The target is a putative pre-16S rRNA nuclease from the Parcubacteria group: MKYLGIDYGRARVGISLSDVEGKIAFPHTVLANNSAEEIIDAVCLLVREEGVENVVLGEPQAILGMVRDVREEIENFGKNLASRCPAKVHFEDEMFTTKIAEMHSKENSDASAAALILQSFLDKRNRVQ

The starting design is a 63-residue minibinder: QPPKYSKEEFRELMEEYTKGSSEKEKEKNMKIFDRAYEFYKENKEMLKLMFDKLKELAKERNQ

This is the structural model for those sequences.
Amino acid sequence: MKYLGIDYGRARVGISLSDVEGKIAFPHTVLANNSAEEIIDAVCLLVREEGVENVVLGEPQAILGMVRDVREEIENFGKNLASRCPAKVHFEDEMFTTKIAEMHSKENSDASAAALILQSFLDKRNRVQ
Amino acid sequence: QPPKYSKEEFRELMEEYTKGSSEKEKEKNMKIFDRAYEFYKENKEMLKLMFDKLKELAKERNQ
């Protein structure tokens, strides 16, 4: 069961992919965010090409006073993606955003952040109780 | 000991992890790994995280 992870940013969108068994996440690419429709189209194409069944969309942890509009934008993106693509969309809280913020300051760090988001989701899903 | 995060070592771990997969699935995974290595090769911390996760998964598969 293959997964795709998304770090949705206003300027750039980071994309990650899992292995074919959904155990380990890898950075894949970074997309310029010119419009949400272009991102949805690109993600849907990648979902079809890679045989992805599940998409994990990161929701950044709010810093005190964070604007609700950012979370709403991400949630609307996820709903629109789910309506356009035959993949299940999951949300992952980015509870440990310090490492992700450090990666956003480096070139190509958005795809690495997407991999960390996806890995966090996979680790929870694959954990033995 | 000094960390070794060579592409060959990551490839060996990925091959160990994908043991028993079809050749098509192995090829898909190796393609994803090669791309991932290029993203992380200048970031020892991320290479270590990826390397450690692959080691863990390879161990679990061999149990």

The binder's three helices cover a target loop carrying Asp19, Val20, Glu21, Lys23 and Ile24, the strand from Phe26 to Thr29, and nearby helical residues including Ser112 and Asp123. All structures and outcomes here are computed predictions about the interface, and none is measured. Each mutant changes one binder residue in the template, the best design so far.

## Phe39

Does phenylalanine 39 to leucine send binding up, send it down or leave it flat? Predicted binding goes up, and this mutant becomes the template.

On helix 2, Phe39 lies against target Pro27, His28, Thr29, Asn108 and Ala111. Leucine keeps only His28, but binder Tyr40 now reaches target Ala111 and hydrogen bonds to the backbone of Asn108 and Ser112. The smaller side chain may let its neighbour settle in, although binder Met46 loses touch with target Leu116.

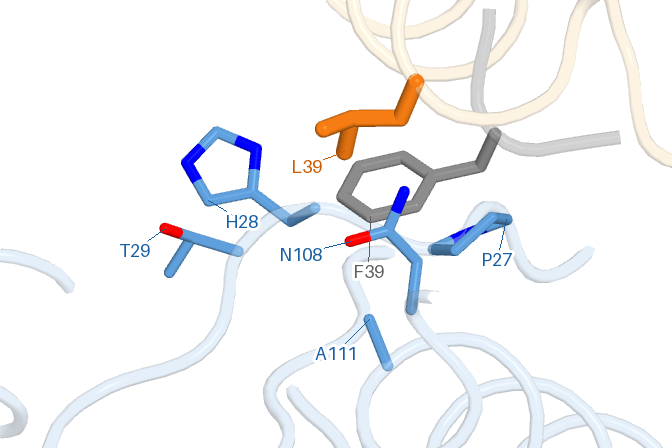
Phenylalanine 39 (gray) to leucine (orange), with target Pro27, His28, Thr29, Asn108 and Ala111 in blue. In every panel, a dashed line is a polar contact in that particular model; only those that persist from model to model count as bonds in the text.

## Asn29

If only improvements are worth keeping, does asparagine 29 to arginine qualify? It doesn't; predicted binding falls sharply.

Asn29, on helix 2, nestles against target Asp19 and Val20 and hydrogen bonds to the Val20 backbone. The mutant cannot be placed reliably on the target, so we can only suspect that arginine is too long for this spot.

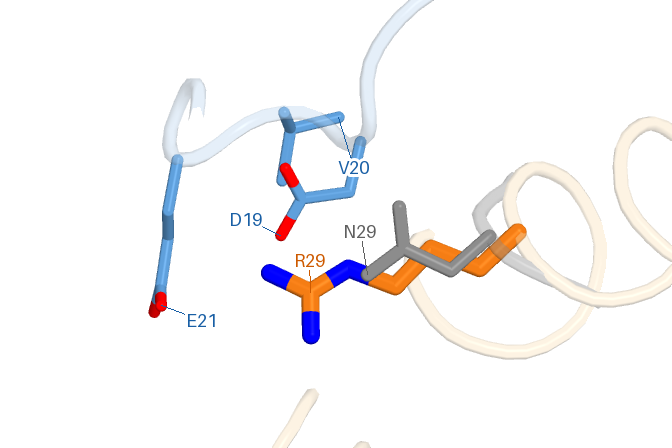
Asparagine 29 to arginine, beside target Asp19, Val20 and Glu21.

## Glu45

Should glutamate 45 to isoleucine bind worse than the template? No, it is expected to bind about as well.

On helix 3, Glu45 touches target Met103 and forms a salt bridge with Lys106. Isoleucine loses the bridge and only grazes Met103, suggesting that this charge pair contributes little.

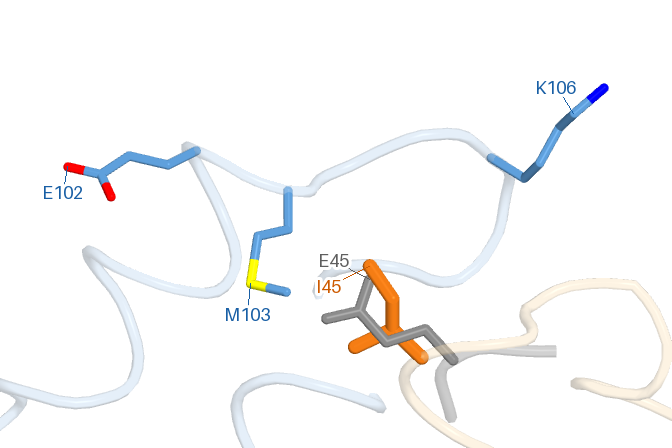
Glutamate 45 to isoleucine, with target Glu102, Met103 and Lys106.

## Arg61

Does arginine 61 to tyrosine favour or disfavour binding? It strongly disfavours predicted binding.

Arg61, near the end of helix 3, makes a salt bridge with target Glu21. Tyrosine hydrogen bonds to the same glutamate, but its neutral hydroxyl seems a poor substitute for a positive charge.

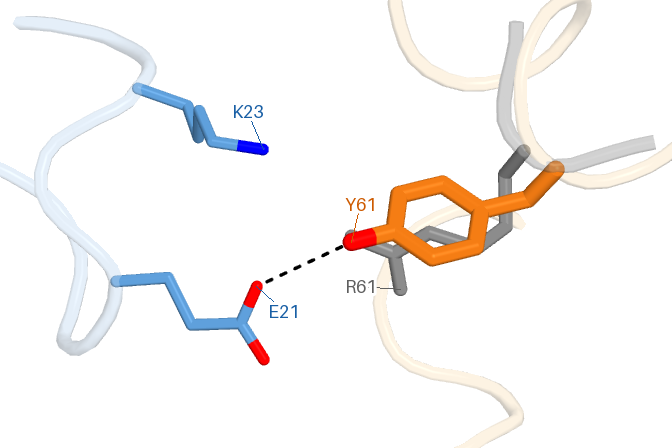
Arginine 61 to tyrosine, near target Glu21 and Lys23.

## Lys53

Which way does lysine 53 to leucine move binding, if at all? Computed binding goes down a long way.

From helix 3, both side chains rest on target Ile24 and Gln119, but only lysine can form the salt bridge with Asp123. Losing it is the likeliest cause, though target Pro27 also trades its contact with binder Met46 for one with Leu39.

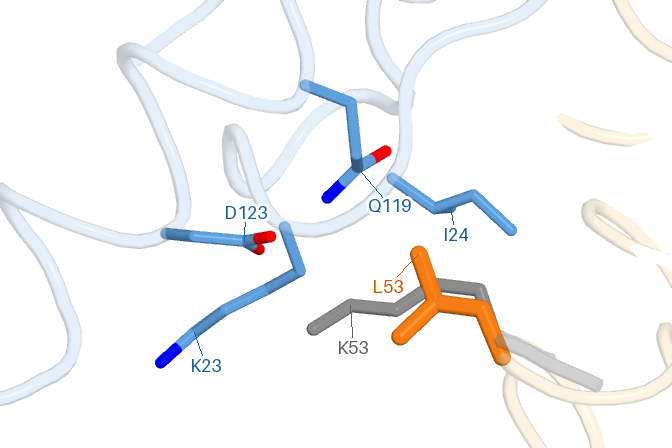
Lysine 53 to leucine, with target Ile24, Gln119 and Asp123.

## Glu25

Does glutamate 25 to phenylalanine count as an improvement? It doesn't; modelled binding is far weaker.

Glu25, on helix 2, leans on target Val20. A hydrophobic ring might seem a natural partner for valine, but the mutant yields no trustworthy bound structure, and the contacts do not explain why.

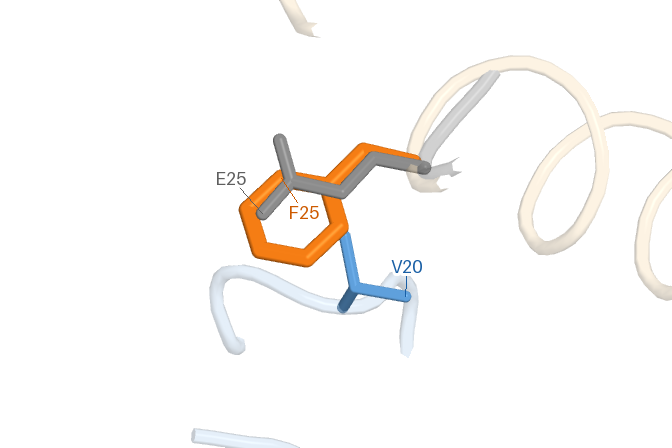
Glutamate 25 to phenylalanine, beside target Val20.

## Met50

Should methionine 50 to isoleucine weaken binding? No, the prediction is about level with the template.

Either side chain covers target Phe26 and Pro27 from helix 3, so both hydrophobic shapes appear to serve. Elsewhere, binder Met14 gains contact with target Phe26, while binder Tyr40 loses its hydrogen bond to the target's Ser112 backbone.

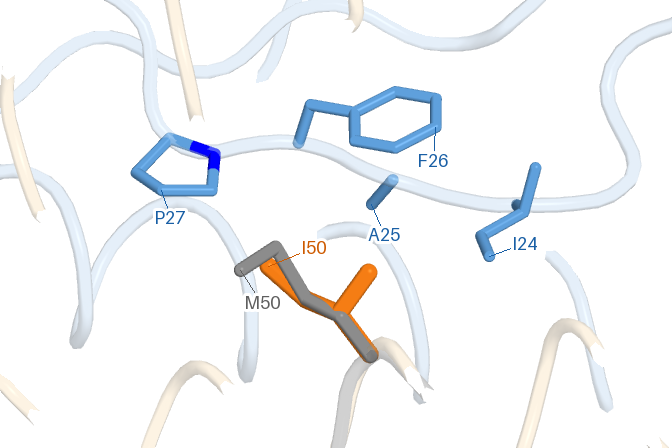
Methionine 50 to isoleucine, with target Ile24, Phe26 and Pro27.

## Arg35

Does arginine 35 to asparagine help or hinder binding? It is predicted to do neither.

Arg35, on helix 2, lies along target His28 and hydrogen bonds to its side chain and backbone. Asparagine gives up the packing but preserves the hydrogen bonding, which may be the more useful part.

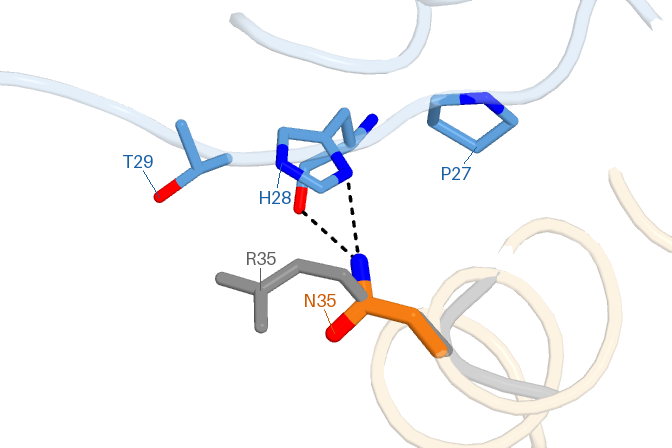
Arginine 35 to asparagine, beside target Pro27, His28 and Thr29.

## Tyr17

Is binding up, down or flat after tyrosine 17 to isoleucine? Predicted binding is steeply down.

Tyr17 reaches from helix 1 to lie against target Asp19 and Lys23, hydrogen bonding to Asp19. Isoleucine has neither the ring nor the hydroxyl. That could explain the drop, although the mutant's placement is too uncertain to read contacts from.

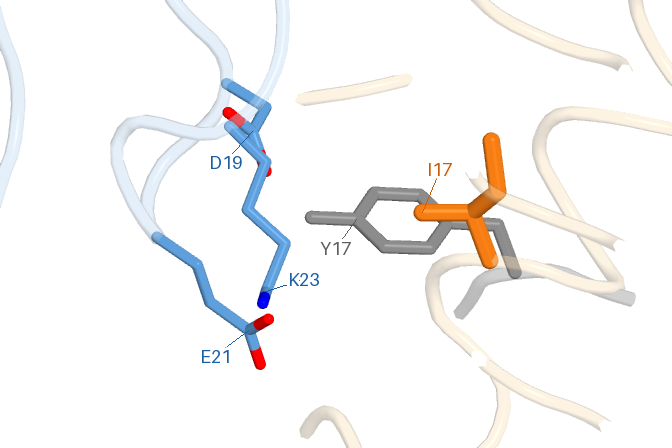
Tyrosine 17 to isoleucine, with target Asp19, Glu21 and Lys23.

## Tyr17 again

Does tyrosine 17 to leucine qualify as a better binder? It doesn't; computed binding drops heavily.

Leucine merely brushes target Lys23 and Ile24, and the hydrogen bond to Asp19 is gone. Binder Tyr40 also loses its bonds to the target backbone, though binder Met14 picks up target Phe26. Together, the mutants at position 17 suggest that hydrophobicity cannot replace tyrosine's reach and polar tip.

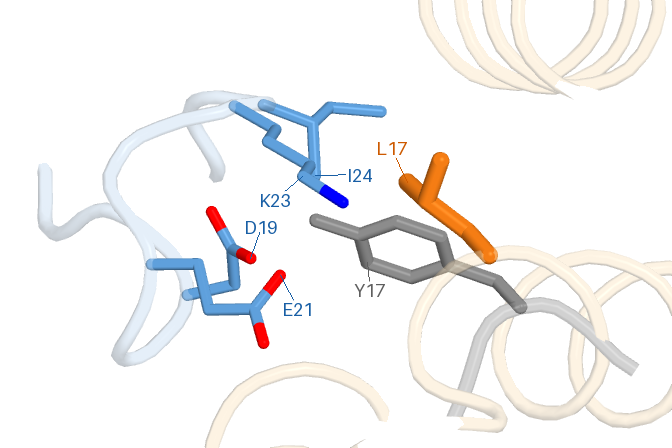
Tyrosine 17 to leucine, with target Asp19, Lys23 and Ile24.

## Phe33

Should phenylalanine 33 to leucine bind worse than the template? No, it is predicted to bind better, and the mutation is carried forward.

Leucine, like the ring it replaces on helix 2, contacts target Phe26, and binder Met14 now joins it there. A smaller residue may let the binder close more comfortably around the target's ring.

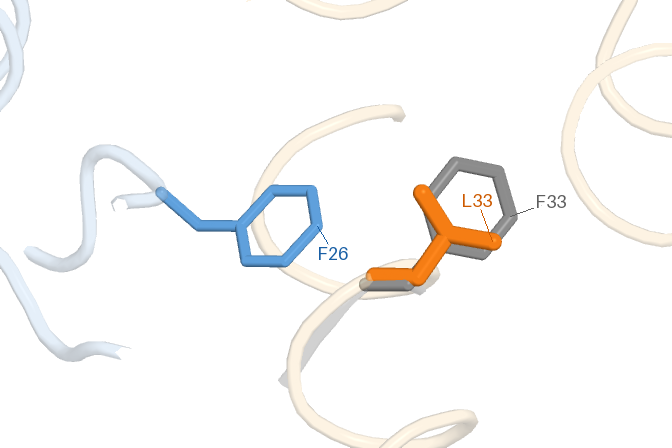
Phenylalanine 33 to leucine, beside target Phe26.

## Tyr40

Does tyrosine 40 to glutamate favour or disfavour binding? It favours predicted binding, so Glu40 joins Leu33 and Leu39 in the template.

Tyr40, on helix 2, touches target Pro27, Ala111 and Ser112 and bonds to the Ser112 backbone. Glutamate keeps Pro27 and hydrogen bonds to the serine's side chain instead. Binder Asn43 now bonds to that serine too, while binder Leu39 reaches target Pro27 and binder Met46 reaches target Met103. The gain plausibly combines a good acceptor for the serine hydroxyl with a closer fit nearby.

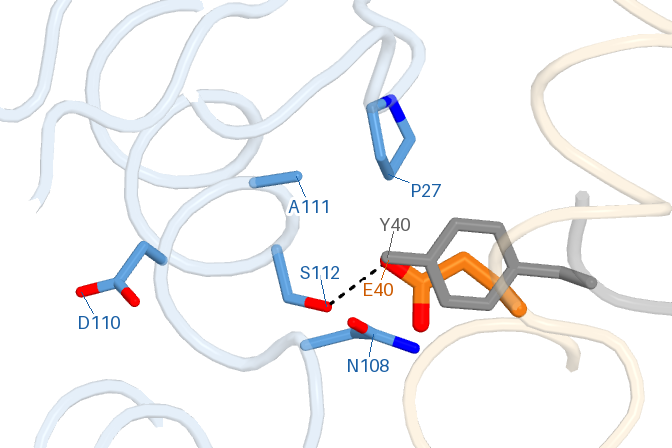
Tyrosine 40 to glutamate, with target Pro27, Ala111 and Ser112.

## Leu57

Does binding rise, fall or stay flat with leucine 57 to glutamine? In the prediction, it stays flat.

Glutamine takes over leucine's contacts from helix 3 to target Lys23 and Ile24, and binder Tyr17 also reaches that isoleucine. A polar side chain of similar size apparently fits here.

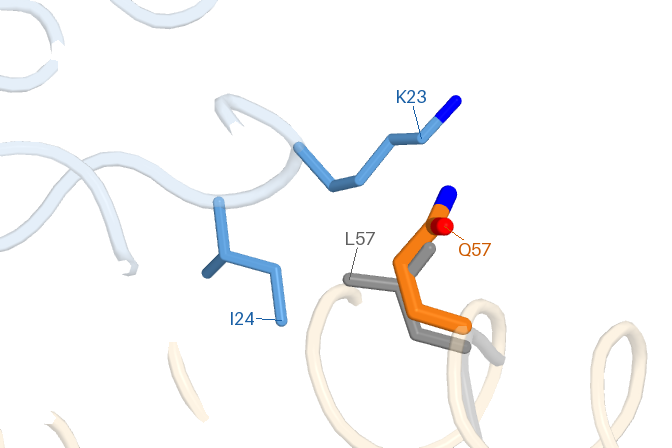
Leucine 57 to glutamine, beside target Lys23 and Ile24.

## Asn29 again

Does asparagine 29 to aspartate earn a place by improving binding? It doesn't; modelled binding is flat.

Aspartate retains the contacts with target Asp19 and Val20, including the backbone hydrogen bond, despite bringing a like charge close to Asp19. Binder Ile32 gains target Leu17, and binder Lys28 loses target Val20. Set beside the arginine mutant, this suggests that size and hydrogen bonding matter more here than charge.

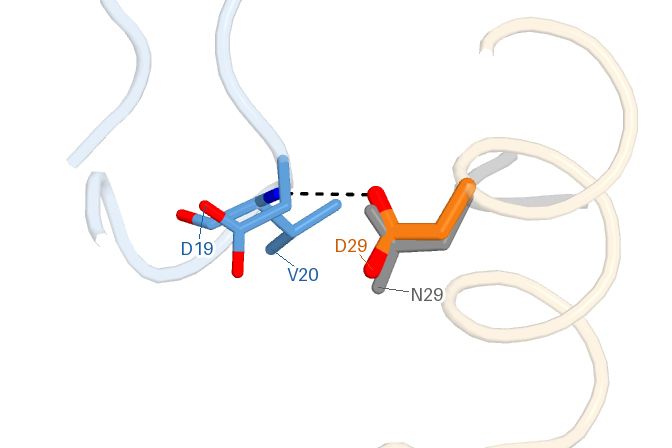
Asparagine 29 to aspartate, with target Asp19 and Val20.

## Ala36

Should alanine 36 to arginine bind worse than the template? Yes, it is expected to bind far worse.

Ala36 holds its methyl group against target Phe26 and Pro27 from helix 2. No dependable bound arrangement emerges with arginine, probably because there is no room for a long, charged side chain.

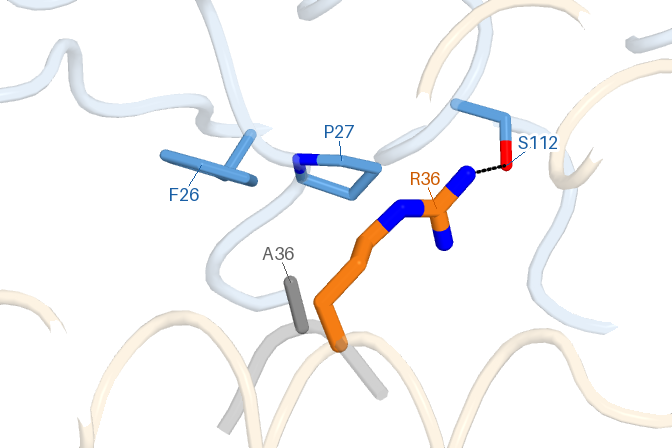
Alanine 36 to arginine, with target Phe26, Pro27 and Ser112.

## Met46

Does methionine 46 to isoleucine work for or against binding? Neither, according to the prediction.

Met46, on helix 3, touches target Pro27, Met103 and Ser112. Isoleucine keeps Ser112 and exchanges the others for Leu116, which looks like an even trade of hydrophobic contacts.

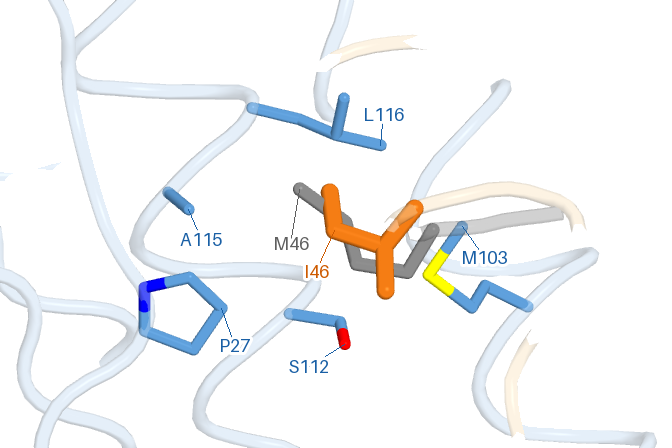
Methionine 46 to isoleucine, among target Pro27, Met103, Ser112 and Leu116.

## Leu49

Up, down or flat: what does leucine 49 to phenylalanine do? Computed binding is flat.

Leu49, on helix 3, rests against target Lys99, whereas phenylalanine meets Leu116 and Gln119. The larger ring seems to relocate the contact without improving it.

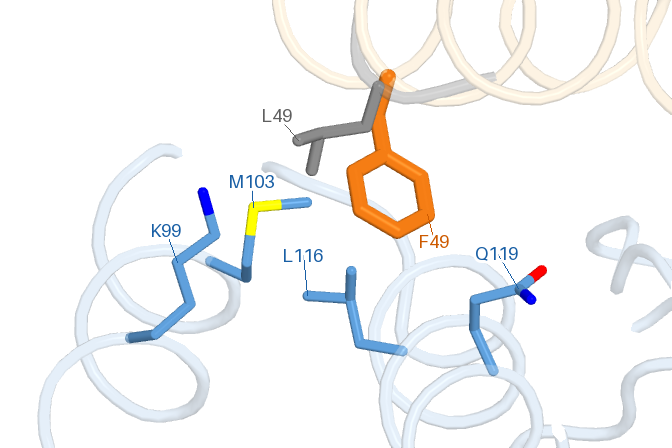
Leucine 49 to phenylalanine, with target Lys99, Leu116 and Gln119.

## Glu45 again

Does glutamate 45 to arginine qualify as a gain? It doesn't; predicted binding is about the same.

In this template, Glu45 pairs with target Lys106 but also sits near the like charge of Glu102. Arginine removes attraction and repulsion alike, scarcely reaching Glu102. Binder Arg35 loses its bond to target Thr29, and binder Met46 leaves target Met103. As with isoleucine, little seems to depend on the charge here.

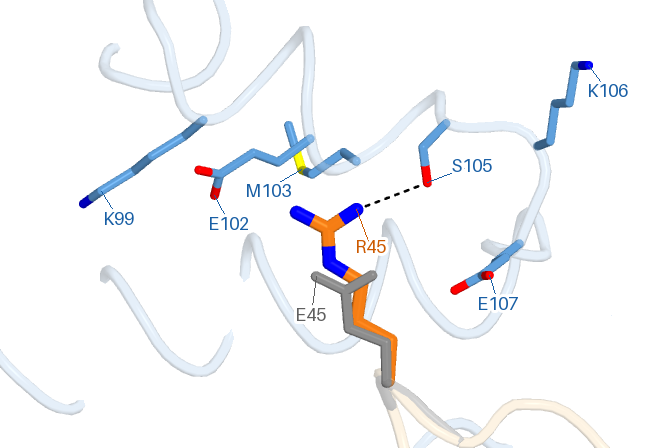
Glutamate 45 to arginine, near target Glu102, Met103 and Lys106.

## Arg35 again

Should arginine 35 to histidine bind worse than the template? No, it is modelled to bind about equally.

Histidine stays against target His28 and bonds to its backbone, but loses arginine's hydrogen bonds to the His28 and Thr29 side chains. Binder Glu45 also no longer sits close to target Glu102. Arginine, asparagine and histidine all make the backbone bond, which may be why they perform alike.

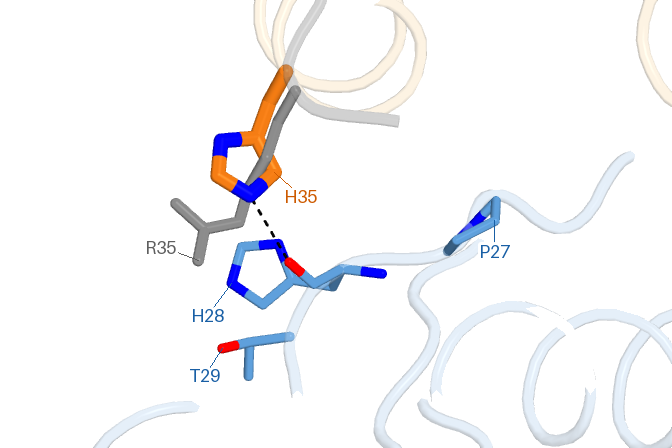
Arginine 35 to histidine, beside target Pro27, His28 and Thr29.

## What the target wants

The best design combines phenylalanine 33 to leucine, phenylalanine 39 to leucine and tyrosine 40 to glutamate. It is predicted to bind far better than the start, and its interface is modelled with confidence.

Its sequence is: QPPKYSKEEFRELMEEYTKGSSEKEKEKNMKILDRAYELEKENKEMLKLMFDKLKELAKERNQ

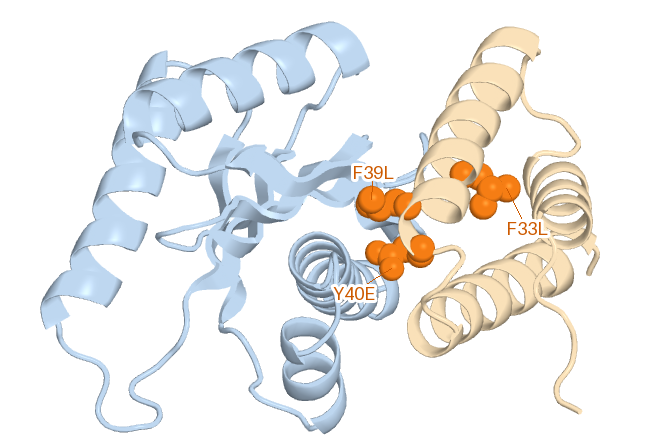
The final complex, with the target in pale blue, the binder in pale orange and the side chains that differ from the start as orange spheres.

Along the target's Phe26 to His28 strand, the predictions favour modest side chains on the binder's helix 2: leucine over phenylalanine at 33 and 39, and a small alanine at 36. At binder position 40, they favour glutamate hydrogen bonding to target Ser112.

Around that centre, they favour specific polar partners. The binder's Tyr17 bonds to target Asp19, and a short asparagine or aspartate at 29 bonds to the target's Val20 backbone. Positive charges at binder positions 53 and 61 pair with target Asp123 and Glu21, respectively.

Binder positions 35, 45, 46, 49, 50 and 57 tolerate the substitutions tried, though only hydrophobic ones are tested at 46, 49 and 50. The changes to avoid, all with large predicted losses, are removing the charge at 53 or 61, replacing Tyr17 with an aliphatic residue, and putting phenylalanine at 25 or arginine at 29 or 36.